# Designing a nanobody against a death-on-curing family toxin, swap by swap

The target is a type II toxin-antitoxin system death-on-curing family toxin from Candidatus Aenigmatarchaeota archaeon.

Target sequence: MTSHLTFENILELNRVLINQFGDGPAEIKDIGTLEFIIDKASMAKDIYREAAILLYEINTKHPFWGGNKRTAFEAAKIFLRSNNIKIKIDYDEALKFINKMASGKITYQKTLEWIKEIVVK

Starting nanobody, with residues numbered sequentially along the chain: EVQLVESGGGLVQAGESLRLSCAASGSTFFIEEMGWYRQPPGKQREGVAAIDKLDPPKYAESVKGRFAISKANAKNTVYLQMNSLRPEDTAVYYCKVLLVGRDYWGQGTQVTVSS

A model of the two together, with the target as the first chain:
């Protein structure tokens, strides 16, 4: 049974990350966008696709005023850990990948492939 | 944030036991790891024990078999059971949580073991 992140989980995550890094107000810009992303992710075929949707959609559709990249990345990580999936991440490489994704250079499919690569067997 | 409240320190004789507690409050859903560090007099702070969801508890070699870390998830509280205490265990013990990639520290609780 999959443990899903709630709307409230992701709101609080953004708040925590803004407090840690100081990138503007910890406020949601578009409630409907975040609700849609969560609904879409919950309908994913498997845990890896759900993580990839969270990462990709938050990072590209920007439901928050600030911290969208960090929120997207950490939401995917927390979702995987909540479902007992261990990951190994080189943070410098992850940052480069996530920046490319935010600029439109990484597709959803490449995001899914990356999620599967960081999983520890 | 997260706020950490440590308790359970004190003065004991060698061979006795103490149990430390650390209660976390705030954004606790996102805690990745909870653990204990200690700073002996005149020395650098050192890791003692850590617990997370996915891995077995980890211990410093000097405390293996004597100390046990555990977590009461409903209370977001981590415990350190310290048995067979030695004078060398004398230190300020700090609770630490790893929350979304960043460390948060308690104020510390003194443990003194007399011979």
């Amino acid at each position: 049974m999959t443990s899903h992140l709630t709307f409230e989980n992701i709101l609080e995550l953004n708040r925590v990350l803004i407090n840690q890094f100081g990138d503007g107000p910890a406020e949601i810009k578009d409630i409907g966008t975040l609700e849609f992303i969560i609904d879409k992710a919950s309908m994913a075929k498997d845990i890896y696709r759900e993580a990839a949707i969270l990462l990709y959609e938050i990072n590209t559709k920007h439901p928050f005023w600030g911290g969208n990249k960090r929120t997207a990345f950490e939401a995917a990580k927390i979702f995987l850990r909540s479902n007992n999936i261990k990951i190994k991440i080189d943070y410098d490489e992850a940052l480069k990948f996530i920046n490319k994704m935010a600029s439109g250079k990484i597709t959803y499919q490449k995001t899914l492939e990356w999620i599967k690569e960081i999983v520890v067997k | 944030e997260v706020q950490l409240v440590e308790s359970g320190g004190g003065l004991v004789q060698a061979g006795e036991s103490l149990r430390l507690s650390c209660a976390a409050s705030g954004s606790t859903f996102f805690i990745e790891e909870m653990g204990w560090y200690r700073q002996p007099p005149g020395k650098q702070r050192e890791g003692v024990a850590a617990i997370d969801k996915l891995d077995p508890p980890k211990y410093a070699e000097s405390v293996k078999g004597r100390f046990a870390i555990s977590k009461a998830n409903a209370k977001n509280t981590v415990y350190l059971q310290m048995n067979s205490l030695r004078p060398e265990d004398t230190a300020v013990y700090y609770c630490k949580v790893l929350l979304v990639g960043r460390d948060y520290w308690g104020q510390g609780t003194q443990v003194t073991v007399s011979s």

No binding was measured for anything described here; every structure and every effect is a computed prediction.

## 1. S27H + F30N + R102L

The first candidate changed the starting design, the first incumbent, at three positions: S27 and F30 in CDR1, and R102 in CDR3. Note on S27H + F30N + R102L: predicted binding went down by a large margin. In the incumbent, S27 hydrogen-bonded to the target's E12, F30 packed against the target's N9, E12, L13, V16 and I78, and R102 lay on the target's Q20 while bonding to its backbone. The model could not place the three new side chains reliably. Asparagine is small and polar, so it probably filled the greasy L13, V16 and I78 site poorly, but the swaps came together and their shares can't be separated. The incumbent stayed.

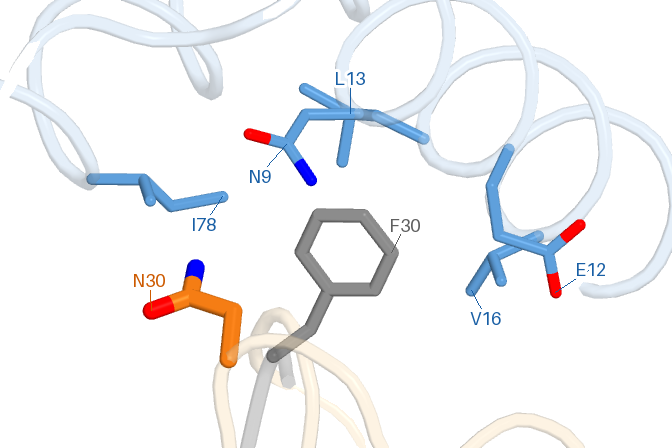
F30N laid onto the earlier design's pose, with the old side chain in gray, the new one in orange and the target's N9, E12, L13, V16 and I78 in blue. Throughout, dashed lines are the polar contacts of just the one model drawn; the text goes by what most predictions agree on, which may be fewer bonds.

## 2. E32Q + L54I + R102D

This candidate again started from the original design, changing E32 in CDR1, L54 in CDR2 and R102 in CDR3. Once E32Q + L54I + R102D was in the sequence, predicted affinity was far lower. E32 had sat near the target's E74, an awkward pairing of like charges, while its backbone bonded to the target's R81. L54 had packed on the target's R81, N84 and K86, and R102 on Q20. None of the replacements had a dependable modelled position. Glutamine would have eased the repulsion from E74, yet any such gain was outweighed; the contacts don't show which swap did the damage. The incumbent held.

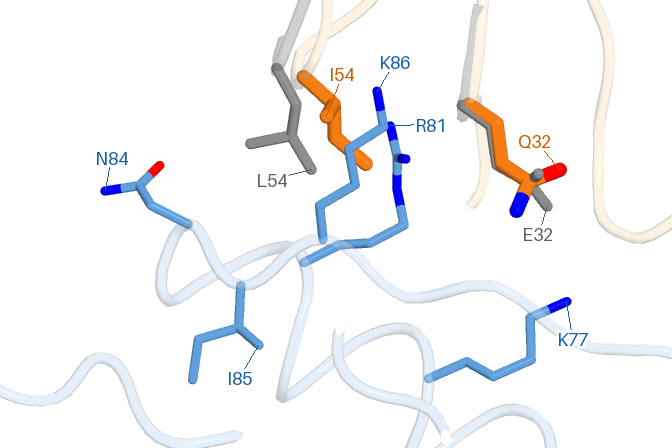
L54I and E32Q laid onto the earlier design's pose, near the target's K77, R81, N84, I85 and K86.

## 3. R102V

Here R102, in CDR3, was swapped alone. R102V — call: no real difference in predicted binding. The arginine had bonded to the backbone of the target's Q20 and packed on that residue. Valine lost the hydrogen bond but packed on both Q20 and F21. Its hydrophobic contact with F21 may have made up for the lost polar one. With no gain to show, R102V was not carried forward.

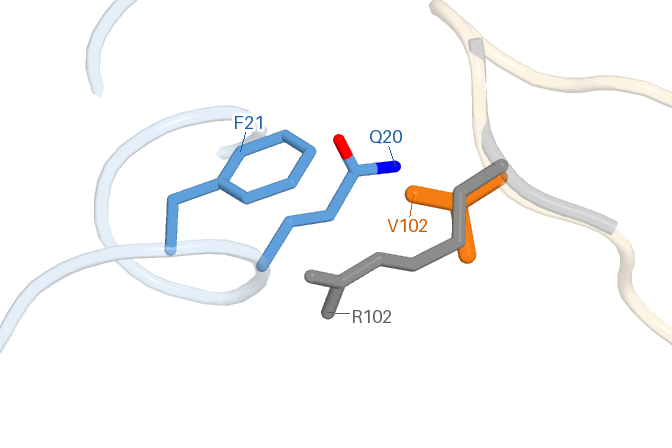
R102V beside the target's Q20 and F21.

## 4. L54Q

This candidate changed only L54, in CDR2. Note on L54Q: predicted binding went down. Leucine had packed on the target's R81, N84 and K86, laying a hydrophobic side chain along their longer ones. The model gave glutamine no reliable position there. Glutamine is similar in length but polar, so it likely had less to offer in a contact built on packing. The incumbent kept its leucine.

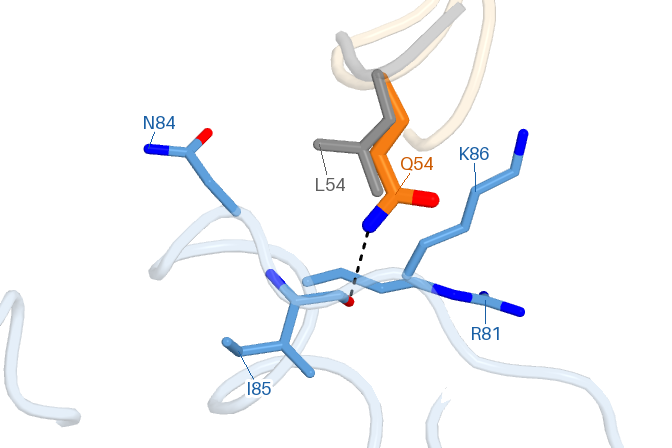
L54Q near the target's R81, N84, I85 and K86.

## 5. L99V + V100P + R102Y

Three CDR3 positions changed at once: L99, V100 and R102. With L99V + V100P + R102Y in the sequence, predicted affinity was far lower. Before the change, L99's backbone bonded to the target's Q20, V100 packed on the target's L13, L17 and E74, and R102 engaged Q20. Afterward, none of the three had a trustworthy placement. Proline is rigid and may have disturbed the loop's shape, though the other two swaps could share the blame. The incumbent stayed.

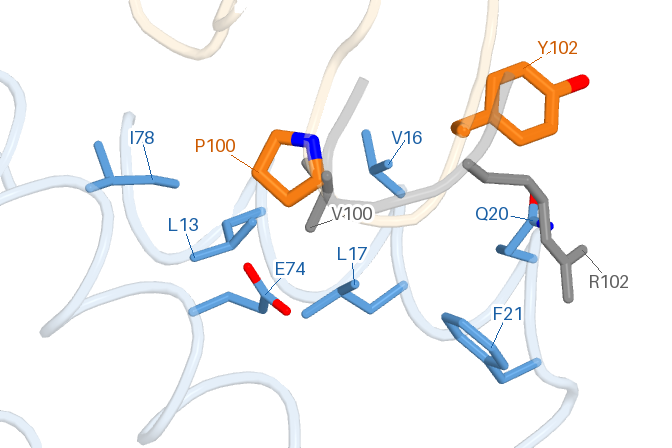
V100P and R102Y near the target's L13, V16, L17, Q20, F21, E74 and I78.

## 6. S27V

S27, in CDR1, was swapped alone. S27V — call: worse, by prediction. Serine's hydrogen bond to the target's E12 disappeared, and valine made only slight contact with E12 and V16. The neighboring T28 picked up hydrogen bonds to the target's N9 and E12, but F29 lost its packing on L5, and F30 lost its packing on E12 and L13. Valine can't hydrogen-bond through its side chain, so the new polar contacts from T28 apparently didn't cover the losses. The incumbent kept its serine.

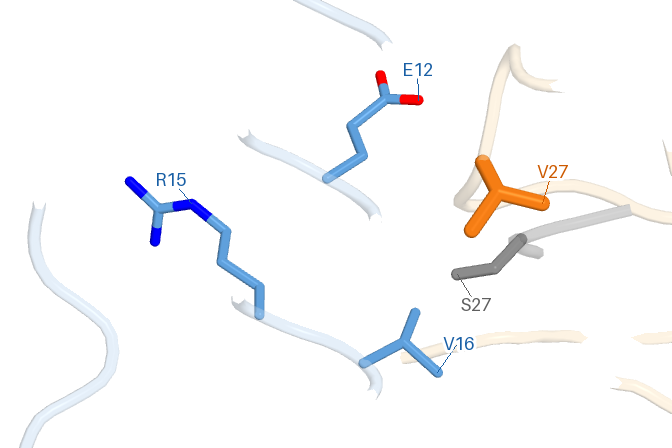
S27V near the target's E12, R15 and V16.

## 7. R102W

R102, in CDR3, was tested alone again, this time as tryptophan. Note on R102W: predicted binding went down. The arginine's packing on the target's Q20 and its bond to that residue's backbone gave way to a side chain with no settled modelled position. Tryptophan is far bulkier than the valine that had been tolerated here, so size is a plausible reason. The incumbent was unchanged.

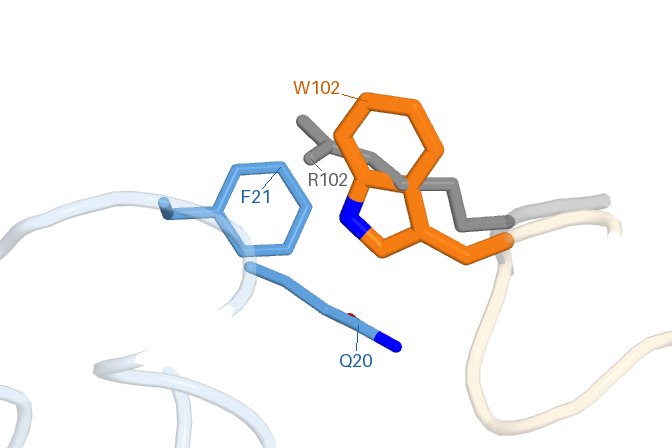
R102W near the target's Q20 and F21.

## 8. F29E

This candidate replaced F29, in CDR1, with an acid. Once F29E was in the sequence, predicted affinity was lower. The phenylalanine had packed on the target's L5 and N9; the glutamate only grazed N9 and E12. New salt bridges formed elsewhere, from the binder's E1, E32 and D52 to the target's R15, K77 and R81. Meanwhile V100 lost its packing on L13, and Y104 its hydrogen bond to Q20. A charged side chain is a poor stand-in for hydrophobic packing, and the distant salt bridges seemingly did not compensate. The incumbent stayed.

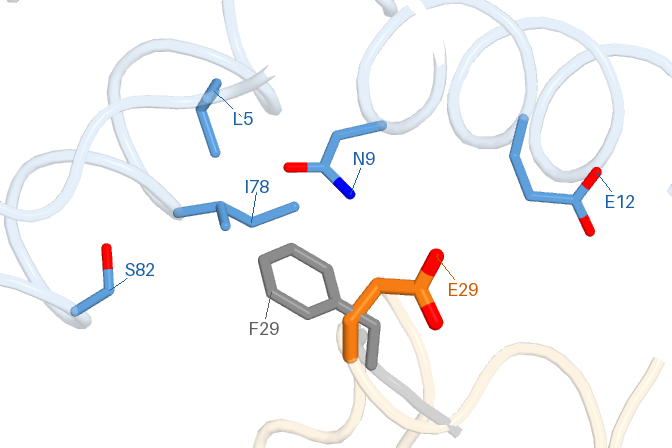
F29E near the target's L5, N9, E12, I78 and S82.

## 9. L54F

L54, in CDR2, came up again, now as phenylalanine. L54F — call: better, by prediction. Leucine's packing on the target's R81, N84 and K86 was kept, and the new ring also reached I85. Next to it, K53 gained packing on R81 and side-chain hydrogen bonds to N84 and to the backbone of R81. Phenylalanine's larger hydrophobic surface probably suited this patch. L54F was carried forward, making this candidate the new incumbent.

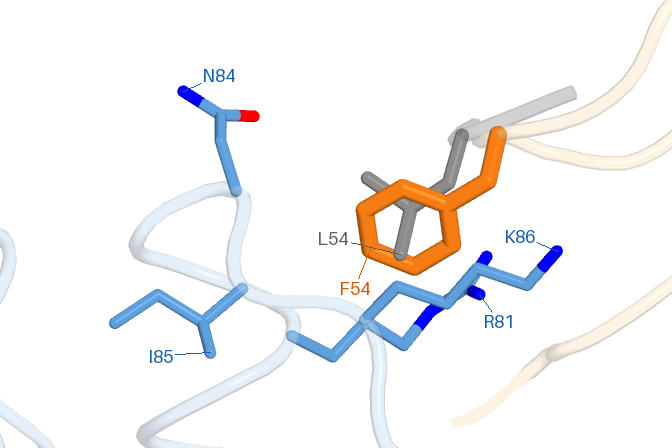
L54F near the target's R81, N84, I85 and K86.

## 10. T28V + F29L + E32D

Built on L54F, this candidate changed three CDR1 residues: T28, F29 and E32. Note on T28V + F29L + E32D: predicted binding went up. Position 28 had no steady target contact before or after. Leucine at 29 gave up F29's packing on the target's L5 but kept N9 and I78, and its backbone bonded to R81. E32 had sat close to the like-charged E74, whereas D32 formed a salt bridge with R81. There were losses in CDR3, including hydrogen bonds from R102 and Y104 to Q20. The better-matched charge at 32 may have helped, but the swaps were not tested separately. All three were carried forward alongside L54F.

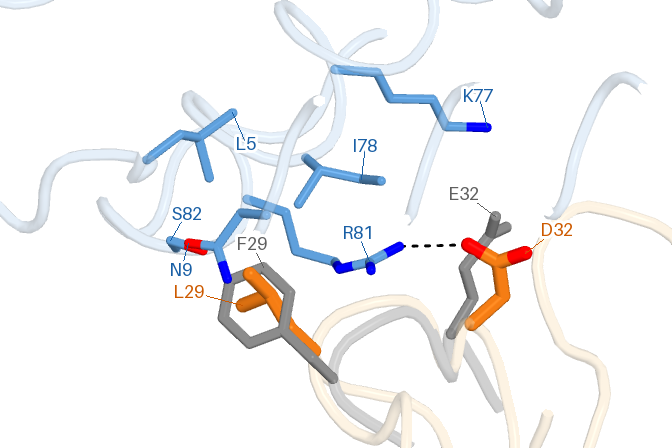
F29L and E32D near the target's L5, N9, K77, I78, R81 and S82.

## 11. L29D

The newly placed L29, in CDR1, was changed to aspartate. Once L29D was in the sequence, predicted affinity was far lower. Leucine's packing on the target's N9 and I78 shrank to a light touch on N9, and its backbone bond to R81 went too. I31 also lost its backbone bond to R81. D32 gained a salt bridge with the target's K77, and R102 regained its bond to the backbone of Q20. As with glutamate earlier, a charge probably could not replace hydrophobic contact. The incumbent kept L29.

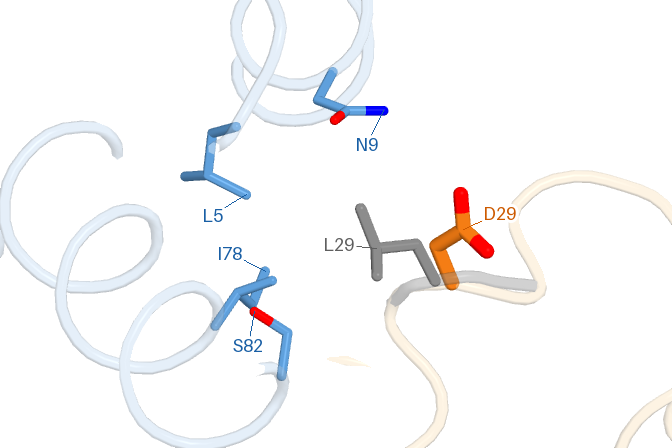
L29D near the target's L5, N9, I78 and S82.

## 12. S27F + V100I + R102W

This candidate changed S27 in CDR1 along with V100 and R102 in CDR3. S27F + V100I + R102W — call: far worse, by prediction. In the incumbent, S27 bonded to the target's E12, V100 packed on L17 with its backbone bonded to Q20, and R102 packed on Q20. None of the replacements could be placed with confidence. All three were larger than what they replaced, so crowding is possible. R102W had already looked unfavorable alone, in an earlier background, but the size of this drop can't be assigned to it. The incumbent stayed.

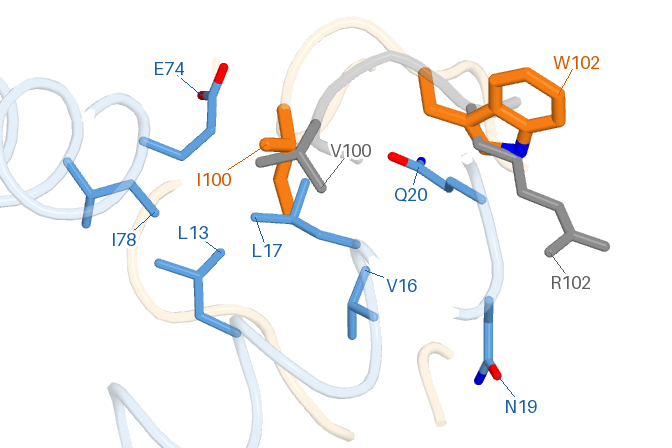
V100I and R102W near the target's L13, V16, L17, N19, Q20, E74 and I78.

## 13. D55S

D55, in CDR2, was swapped alone. Note on D55S: predicted binding went down sharply. The aspartate had formed a salt bridge with the target's K86; the serine made no lasting contact with the target. In CDR1, L29 and I31 lost their backbone bonds to R81, while D32 gained one. Serine carries no charge to pair with the lysine, which likely accounts for at least part of the drop. The incumbent kept D55.

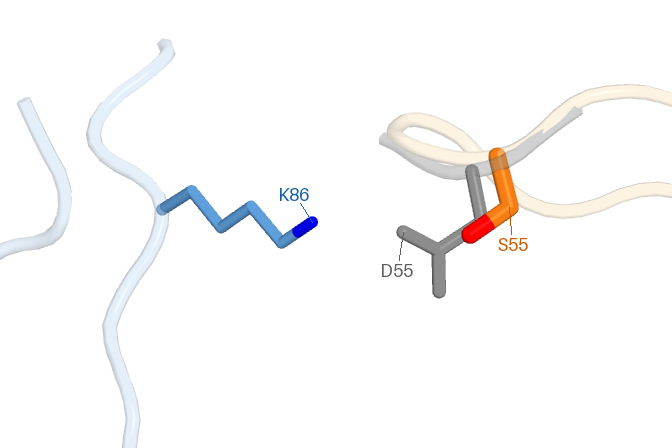
D55S beside the target's K86.

## 14. I31L

I31, in CDR1, became its close relative leucine. Once I31L was in the sequence, predicted affinity was far lower. The isoleucine's listed contact was a hydrogen bond from its backbone to the target's R81, and leucine had no reliable modelled position. Since the two side chains are alike in size and greasiness, the contacts don't explain so large a drop. The incumbent stayed.

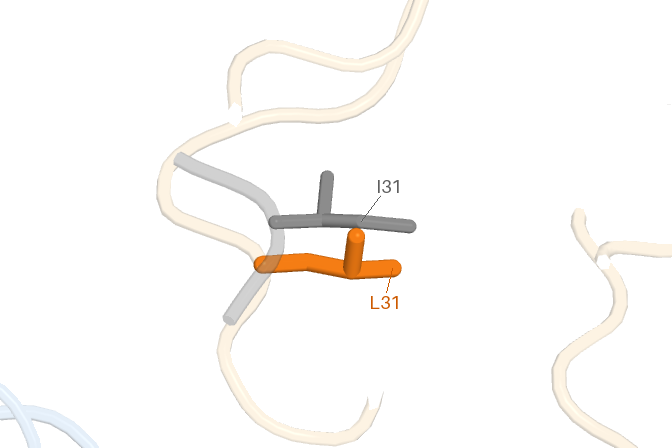
I31L, with no target residue close enough to be drawn.

## 15. S27L

S27, in CDR1, was tried as leucine. S27L — call: no real difference in predicted binding. Serine's hydrogen bond to the target's E12 was traded for packing on E12 and V16, while K53 lost its packing on R81. Leucine is longer than the valine tried earlier, which may be why it packed more fully, though the two were tested in different backgrounds. S27L was not carried forward.

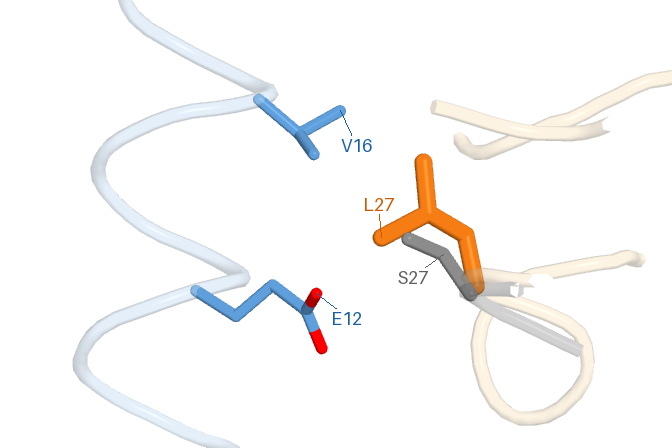
S27L near the target's E12 and V16.

## 16. L99F

L99, in CDR3, was changed to phenylalanine. Note on L99F: predicted binding went down by a large margin. The leucine's backbone had bonded to the target's Q20; the phenylalanine could not be placed with confidence. A bulkier ring may have shifted the loop, though the contacts don't settle it. The incumbent kept L99.

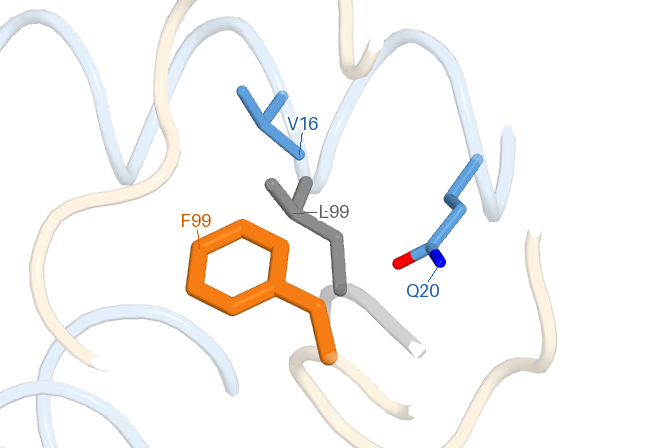
L99F near the target's V16 and Q20.

## 17. F30Y + K53R + F54M

This candidate changed F30 in CDR1 with K53 and F54 in CDR2. With F30Y + K53R + F54M in the sequence, predicted affinity was far lower. F30 had packed on the target's E12, L13, V16 and I78. K53 had packed on R81 and N84, with hydrogen bonds to N84 and the backbone of R81, and F54 had covered R81, N84, I85 and K86. None of the new side chains had a settled position. Tyrosine brings a polar hydroxyl to a largely hydrophobic site, a possible handicap, but the swaps can't be told apart. The incumbent stayed.

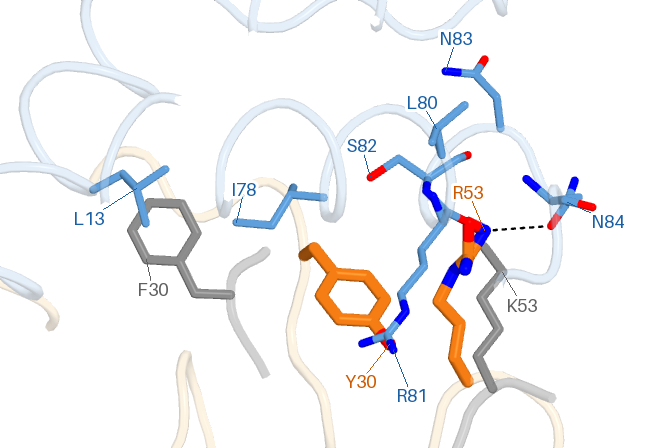
F30Y and K53R near the target's L13, I78, L80, R81, S82, N83 and N84.

## The design that came out on top

The overall best was the candidate carrying L54F + T28V + F29L + E32D. It was predicted to bind far better than the starting design, with only moderate confidence in its modelled interface.

Final sequence: EVQLVESGGGLVQAGESLRLSCAASGSVLFIDEMGWYRQPPGKQREGVAAIDKFDPPKYAESVKGRFAISKANAKNTVYLQMNSLRPEDTAVYYCKVLLVGRDYWGQGTQVTVSS

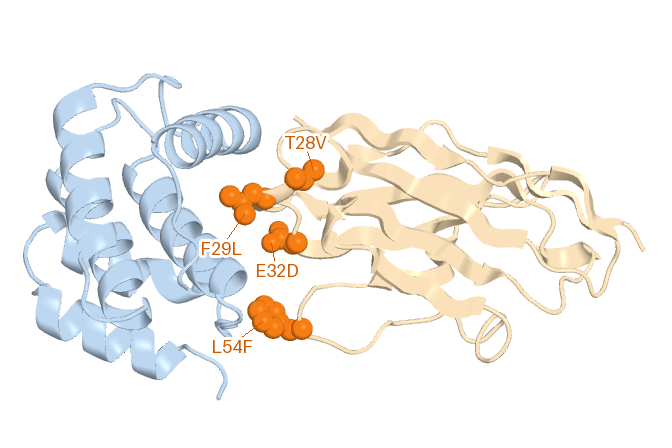
The whole final complex, with the target in pale blue, the binder in pale orange and the side chains that differ from the start as orange spheres.

## What this target wants from a binder

The predictions favor hydrophobic CDR1 side chains against the target's helices. Position 29 suited leucine or phenylalanine and did poorly with either acid. F30 covered E12, L13, V16 and I78, and both replacements, asparagine and tyrosine, appeared only in losing combinations, so keeping phenylalanine is the cautious choice. Position 27 accepted serine or leucine, but valine looked worse.

Around the target's R81 and K86, the predictions favor acids and a broad hydrophobic surface. D55 paired with K86, and losing that charge was costly. D32 paired with R81, though its benefit was never isolated. At 54, phenylalanine beat leucine, and polar glutamine fell short. K53 made useful-looking contacts with R81 and N84; arginine there was tried only in company.

In CDR3, L99 and V100 met the target around Q20 and L17. Phenylalanine at 99 was strongly disfavored, while V100 was never tested alone. Position 102 tolerated arginine or valine, but not tryptophan. I31 also seems best left alone, for reasons the contacts don't reveal. The main things to avoid are charge at 29, lost charge at 55, and added bulk at 99 or 102.